Nanobody design against a Brassicaceae ubiquitin-like domain

The target is a ubiquitin-like domain-containing protein from Brassicaceae, and the sequence shown may be a single domain of it.

Target sequence: MQIIVKNMENRNVSLIVRGSTTIENLKAMIEDSEGVPVQMQRLIFSGKQLQDGHTLSHYSIQSGSYIHLVIRLVGGF

Starting nanobody: QVQLQESGGGLVQAGGSLRLSCAASGSISNAVLLGWYRQAPGKQRELVAHSILGIHTYYADSVKGRFTISRDNAKNTVYLQMNSLKPEDTAVYYCNAVFEAGEYEYESYWGQGTQVTVSS

Here is the predicted structure of the unmutated complex.
Amino acid sequence: MQIIVKNMENRNVSLIVRGSTTIENLKAMIEDSEGVPVQMQRLIFSGKQLQDGHTLSHYSIQSGSYIHLVIRLVGGF
Amino acid sequence: QVQLQESGGGLVQAGGSLRLSCAASGSISNAVLLGWYRQAPGKQRELVAHSILGIHTYYADSVKGRFTISRDNAKNTVYLQMNSLKPEDTAVYYCNAVFEAGEYEYESYWGQGTQVTVSS
Repeated sequence: MQIIVKNMENRNVSLIVRGSTTIENLKAMIEDSEGVPVQMQRLIFSGKQLQDGHTLSHYSIQSGSYIHLVIRLVGGF
Repeated sequence: QVQLQESGGGLVQAGGSLRLSCAASGSISNAVLLGWYRQAPGKQRELVAHSILGIHTYYADSVKGRFTISRDNAKNTVYLQMNSLKPEDTAVYYCNAVFEAGEYEYESYWGQGTQVTVSS
């Protein structure tokens, strides 16, 4: 299925994934295509941050779903 | 609001070097992302290099080992050092700066571009 990731430059990035794709694997795909390290990624779908250890189907992400890429440092200093 | 102006482009022989500069009208120290993109005729704009939060640097595979992004915060300037240039590097090069504009929101600024032409 195809999903859409909006990056920090407000550009839509189309990715081919499966409902069984894990959040970790999605972040790795984004690192490869957009050059953003996995540890700096926050992915937001319908106002929720996507947590590692879950699949896209866990969040009811379907074809054409729209995910926001946000950059954050872990640990606040 | 920030304005970006690229300079340093031009015609160079294959194997040569150029240093691009991107002067910002305001501070770049708070930028989330500073980057360089390029667009060859008839092709999509592609990422060349970017610096994220000043702690992570990315280079496209096609330029890794040849190009270096850097910055001078005191001069509000971003640089791209381009070595071992190839005809395939011929493109308009664009500077990009991205700032936080709110929760989950970003403001992206672009320069007007500088032409780099690499002859064989």

The site on the target includes a hydrophobic surface around Met8, Ile44, Val70, Ile71 and Leu73, the stretch from Glu34 to Met40, and the charged Glu9 and Arg72. The nanobody meets it mainly through CDR2 and CDR3. Numbering is sequential along each chain and follows no antibody scheme.

All structures and binding effects here are computed, not measured. Each step changes the parent sequence, meaning the best design so far, and is compared with it.

1. The change p.Leu33Lys replaces a CDR1 leucine that only grazes target Met8. It is computed to be favorable and enters the parent sequence. Lys33 lies against target Met8 and forms a salt bridge with Glu9, which binder Ser108 now also touches, while binder Val32 leaves target Ile71. Lysine probably suits this spot by offering both a nonpolar stem and a positive tip.

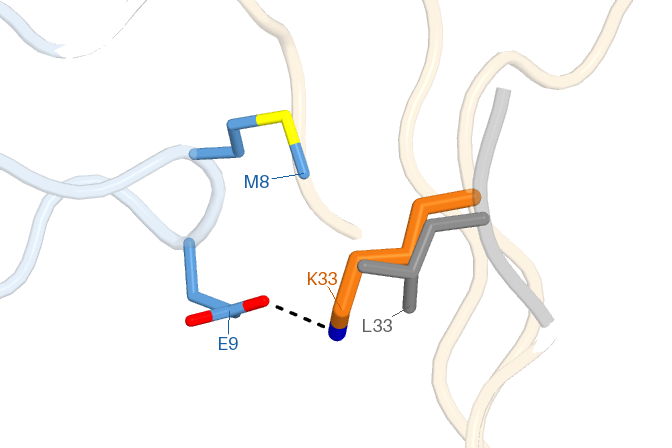
Close-up of p.Leu33Lys, with the old side chain gray, the new one orange, and target Met8 and Glu9 blue. In every panel, a dashed line is a polar contact in that particular model; the description keeps to bonds found in a majority of the models.

2. In p.Tyr58Thr + p.Tyr106Phe, the first tyrosine touches target Gly35. The second, in CDR3, rests on target Met8 and Val70, hydrogen-bonds to the Ile71 backbone, and bonds through its own backbone to Asn10. The pair is expected to reduce affinity and is dropped. Thr58 adds a hydrogen bond to target Gly35, while Phe106 keeps the packing without the hydrogen bonds. The missing hydroxyl at 106 is a plausible cause, though neither change is isolated.

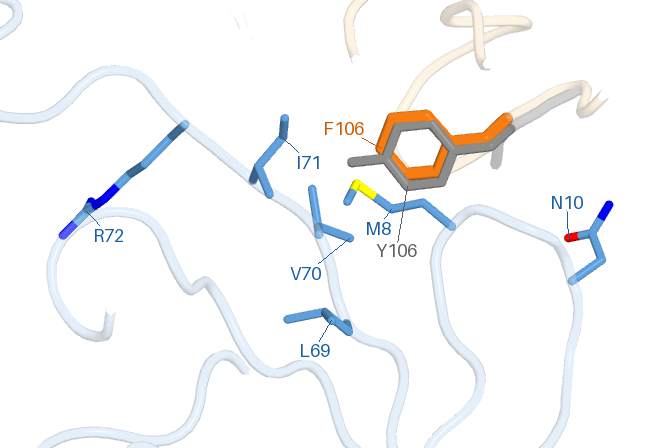
The change p.Tyr106Phe beside target Met8, Asn10, Val70 and Ile71.

3. This step combines p.Lys33Leu + p.Ile55Arg + p.Tyr106Asn. Lys33 pairs with target Glu9, Ile55 in CDR2 contacts target Met40 and Leu73, and Tyr106 covers target Met8 and Val70. The result is computed to be unfavorable, so the parent stands. The nanobody shifts, the salt bridge disappears, Arg55 finds no stable partner, and binder His50 loses target Gly35. Asn106 still bonds to target Ile71. Any of the losses could contribute.

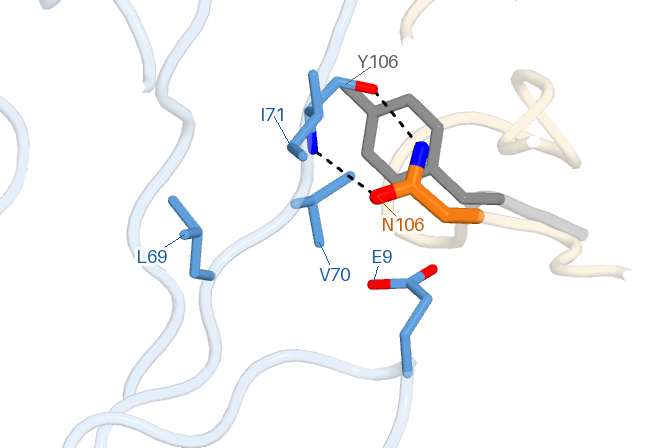
The change p.Tyr106Asn near target Glu9, Val70 and Ile71, with the old binder overlaid on the new pose.

4. On its own, p.Ile55Val shortens the side chain that meets target Met40 and Leu73. It is computed to be about neutral and is not retained. Val55 only brushes those residues, while binder Leu53 picks up target Met40, which may compensate.

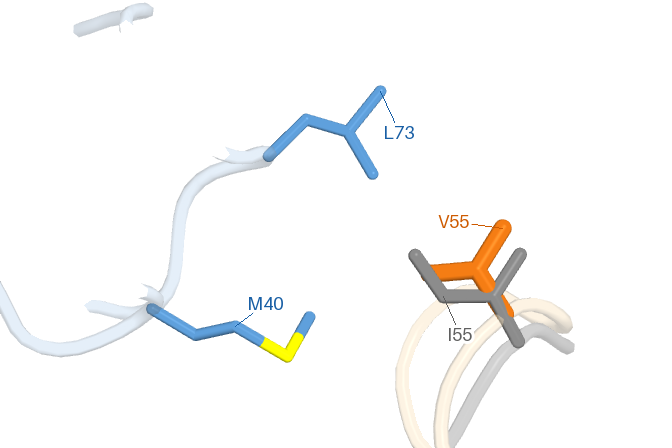
The change p.Ile55Val beside target Met40 and Leu73.

5. The CDR3 changes p.Tyr104Arg + p.Tyr106Asn remove one ring from target Ile44 and Val70 and another from target Met8 and Val70. They are expected to reduce affinity and are set aside. Arg104 keeps target Ile44 and bonds to the Gly47 backbone but leaves Val70. Asn106 holds the bond to target Ile71 and loses that to Asn10. Polar side chains may cover this hydrophobic strand surface less well than the rings do.

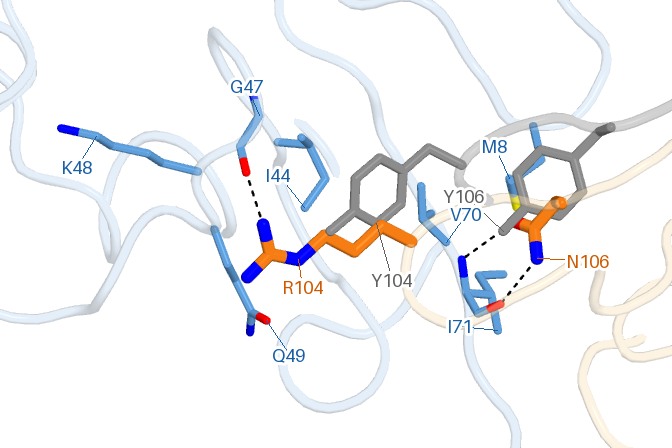
The changes p.Tyr104Arg + p.Tyr106Asn with target Met8, Ile44, Gly47, Val70 and Ile71.

6. Next comes p.Ile55Val + p.Tyr104Lys + p.Ser108Tyr. The old residues touch target Met40 and Leu73, Ile44 and Val70, and Glu9, respectively. Computed to be unfavorable, the set is discarded. Tyr108 reaches target Glu9 and Asn10, but Lys104 merely skims target Arg42, and Val55 hardly reaches target Met40. Binder Lys33 also loses target Met8, and binder Tyr106 its bond to target Asn10. Lost hydrophobic contact at 104 is a likely contributor.

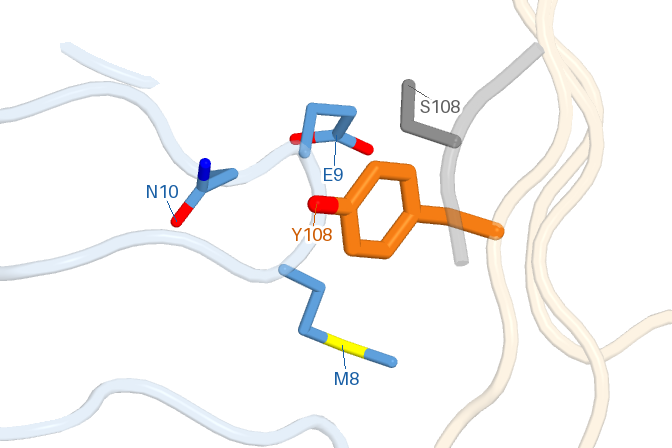
The change p.Ser108Tyr beside target Met8, Glu9 and Asn10.

7. In CDR2, p.Ile52Leu moves the branch point of a side chain seated among target Val36, Met40 and Ile71. This is expected to enhance affinity and is carried forward. Leu52 keeps the same partners, and neighboring binder Leu53 gains target Met40 and Arg72. The different branching may let the loop settle more closely.

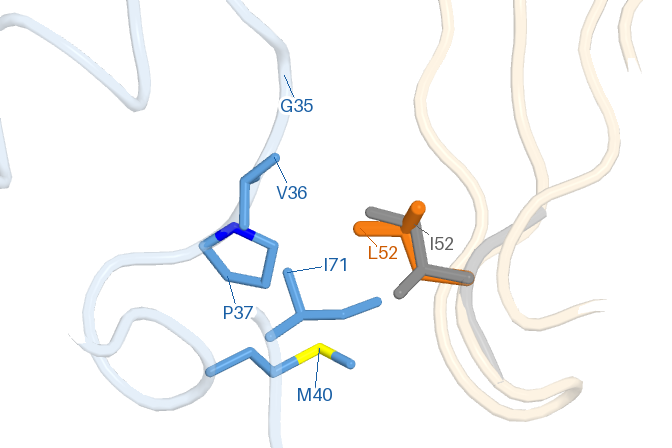
The change p.Ile52Leu among target Val36, Pro37, Met40 and Ile71.

8. The pair p.Leu52Pro + p.Tyr106Glu replaces the leucine on target Val36, Met40 and Ile71 and the tyrosine on target Met8 and Val70. It is computed to be strongly unfavorable and is dropped. The variant cannot be placed reliably on the target, so its contacts are unknown. Proline could distort CDR2, and glutamate would bring a charge to a nonpolar surface.

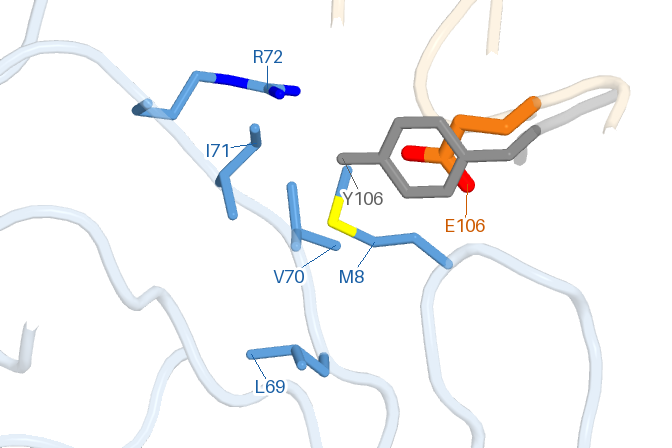
The change p.Tyr106Glu, with the variant overlaid on the earlier pose, near target Met8, Val70 and Ile71.

9. With p.His50Asn, the change falls on a CDR2 histidine that lies against target Gly35 and hydrogen-bonds to its backbone. A large reduction in affinity is expected, and His50 stays. Asn50 bonds to the backbone of target Glu34 instead, and binder Ile55 loses target Met40. The smaller amide apparently cannot reproduce the ring's fit against the glycine.

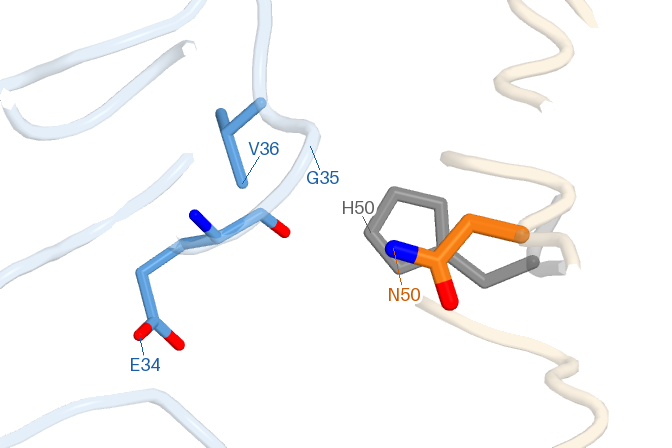
The change p.His50Asn beside target Glu34, Gly35 and Val36.

10. At the same position, p.His50Phe swaps the ring bonded to target Gly35 for a nonpolar one. It is computed to be unfavorable, though less so than asparagine, and is not kept. Phe50 spreads over target Glu34, Gly35 and Val36 with no hydrogen bond. The two variants suggest that this position benefits from ring packing and a backbone bond together.

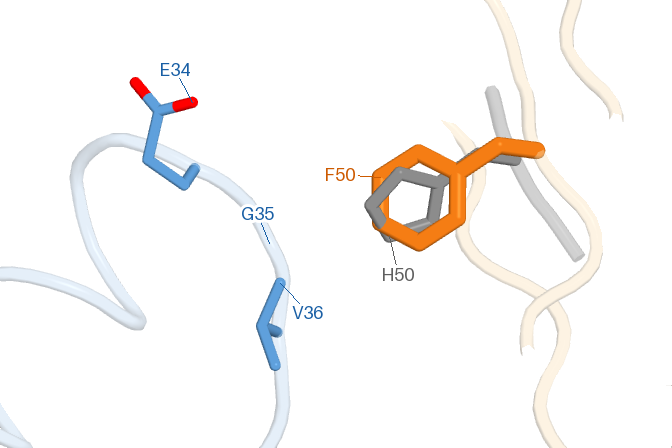
The change p.His50Phe beside target Glu34, Gly35 and Val36.

11. The single change p.Tyr106Met replaces the residue that covers target Met8 and Val70 and bonds to Asn10 and Ile71. It is expected to reduce affinity, leaving the parent intact. Met106 contacts target Val70 and Ile71 but gives up Met8 and the hydrogen bonds, and binder Tyr104 slips off target Val70. Hydrophobicity alone seems insufficient here.

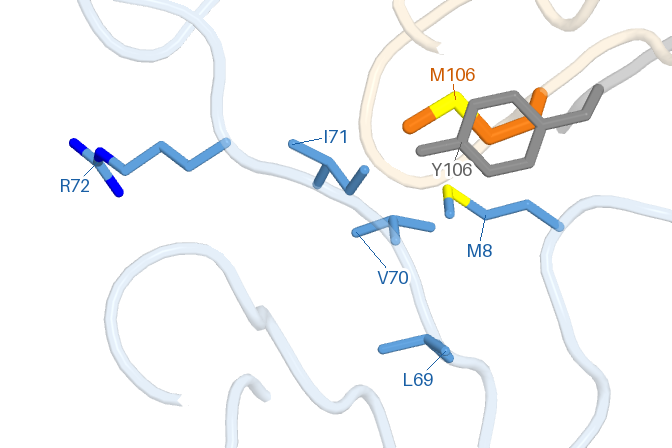
The change p.Tyr106Met near target Met8, Val70 and Ile71.

12. In p.Asn96Asp + p.Tyr104Ile, both in CDR3, the asparagine is in marginal contact with target Glu9 and the tyrosine rests on target Ile44 and Val70. The pair is computed to be favorable, and both changes join the parent sequence. Ile104 meets target His68 and Val70, and binder Val98 gains target Glu9. A compact hydrophobe may suit the strand, but Asp96 puts a negative charge near that same glutamate. The contacts do not fully explain the gain, and neither change can be credited alone.

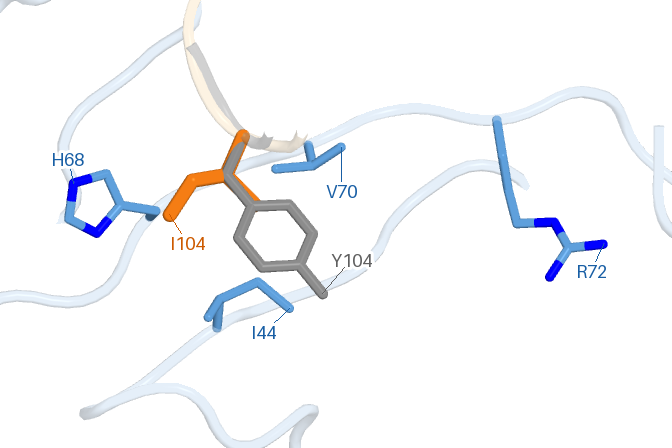
The change p.Tyr104Ile among target Ile44, His68, Val70 and Arg72.

13. This step applies p.Ile55Val + p.His56Tyr + p.Glu100Gln. Ile55 contacts target Met40 and Leu73, and His56 target Pro37 and Met40. Glu100, initially salt-bridged to target Arg72, has no persistent partner in this parent. The set is expected to enhance affinity and is adopted whole. Val55 keeps only target Leu73, Tyr56 retains the histidine's partners, and Gln100 remains unengaged. The larger ring may cover the proline and methionine better, although its effect is not isolated.

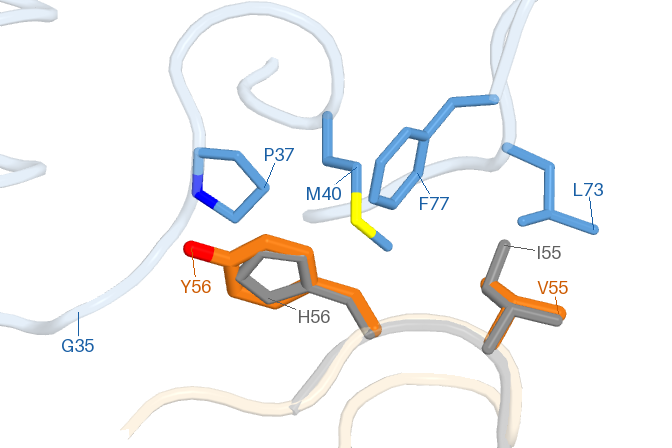
The changes p.Ile55Val + p.His56Tyr near target Pro37, Met40 and Leu73.

14. The change p.Tyr56Phe removes the hydroxyl from the ring on target Pro37 and Met40. Predicted affinity is essentially unchanged, and the parent keeps tyrosine. Phe56 has the same partners, though binder Val55 loses target Leu73. The hydroxyl therefore appears dispensable.

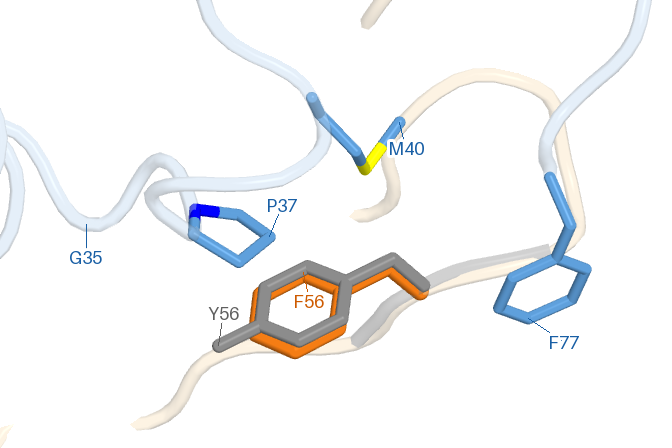
The change p.Tyr56Phe with target Gly35, Pro37, Met40 and Phe77.

15. With p.Tyr56Val, a small branched side chain replaces the same ring over target Pro37 and Met40. It is computed to be unfavorable and is dropped. Val56 still reaches both, but binder Leu53 loses target Arg72 and binder Val55 loses target Leu73. Since phenylalanine is tolerated, a broad aromatic face is probably what matters.

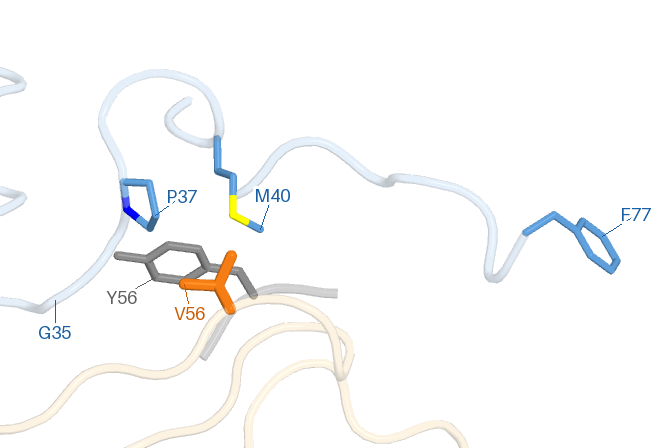
The change p.Tyr56Val with target Gly35, Pro37, Met40 and Phe77.

16. The pair p.Leu52Phe + p.Tyr56Asp alters the leucine among target Val36, Met40 and Ile71 and the ring on target Pro37 and Met40. It is expected to reduce affinity greatly and is discarded. Phe52 adds target Pro37, which Asp56 loses. Binder Leu53 comes off target Met40 and Ile71, and binder Lys33 loses its packing against target Glu9. Crowding at 52 and a charge on the nonpolar patch at 56 could both be responsible.

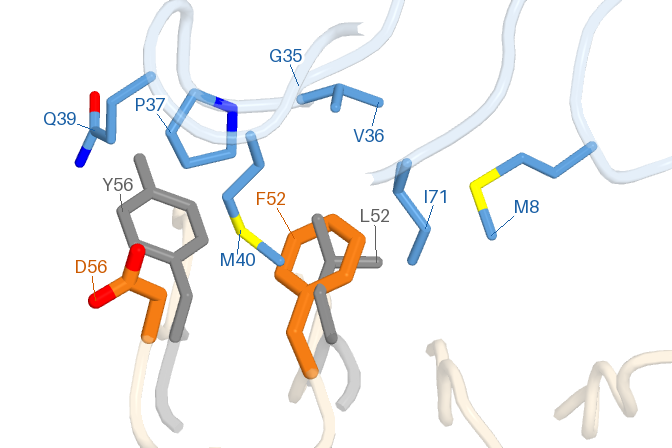
The changes p.Leu52Phe + p.Tyr56Asp among target Val36, Pro37, Met40 and Ile71.

17. In p.Leu53Ala + p.Ser108Gly, the CDR2 leucine spans target Met40, Ile71, Arg72 and Leu73, and the CDR3 serine touches target Glu9. Trimming them is computed to be unfavorable, so the parent stands. Neither new residue keeps a lasting contact, and binder Leu52 and Val55 lose target Ile71 and Leu73, respectively, although binder Val32 gains the latter. The leucine's broad reach makes it the likelier cause, but the effects are not separated.

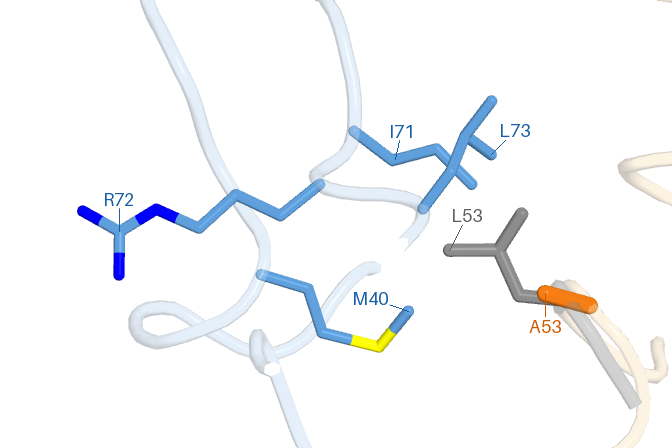
The change p.Leu53Ala beside target Met40, Ile71, Arg72 and Leu73.

The best design is the product of step 13, carrying p.Leu33Lys + p.Ile52Leu + p.Ile55Val + p.His56Tyr + p.Asn96Asp + p.Glu100Gln + p.Tyr104Ile. It is computed to be far more favorable than the start, and its interface is predicted with confidence.

Final sequence: QVQLQESGGGLVQAGGSLRLSCAASGSISNAVKLGWYRQAPGKQRELVAHSLLGVYTYYADSVKGRFTISRDNAKNTVYLQMNSLKPEDTAVYYCDAVFQAGEIEYESYWGQGTQVTVSS

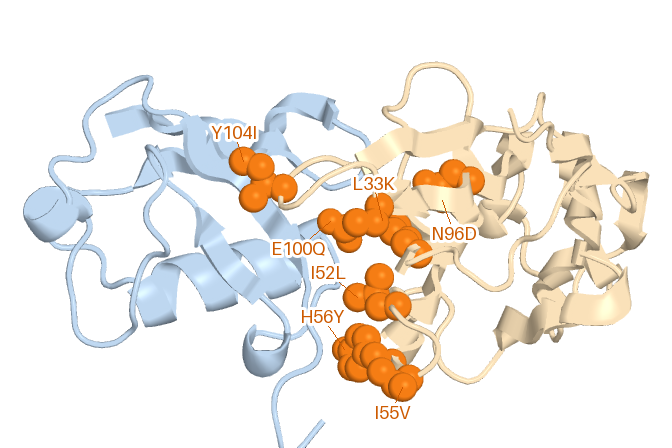
The whole final complex, with the target pale blue, the binder pale orange, and side chains that differ from the start as orange spheres.

Against this target, the predictions favor a hydrophobic CDR2 over target Val36, Pro37, Met40, Ile71 and Leu73. That means leucine at binder positions 52 and probably 53, and tyrosine or phenylalanine at 56, while 55 accepts isoleucine or valine. Three binder residues combine packing with a polar bond: Lys33 with target Met8 and Glu9, His50 with target Gly35, and Tyr106 with target Met8, Val70 and the Ile71 backbone. Binder position 104 appears to prefer a hydrophobe on target Val70, while the separate value of binder Asp96 and Gln100 is unresolved.

The predictions disfavor the tested replacements of binder His50 and Tyr106, and a small side chain at 56. On the less certain evidence of combined changes, they also argue against proline or phenylalanine at 52, truncation at 53, positive charge at 55 or 104, and negative charge at 56 or 106.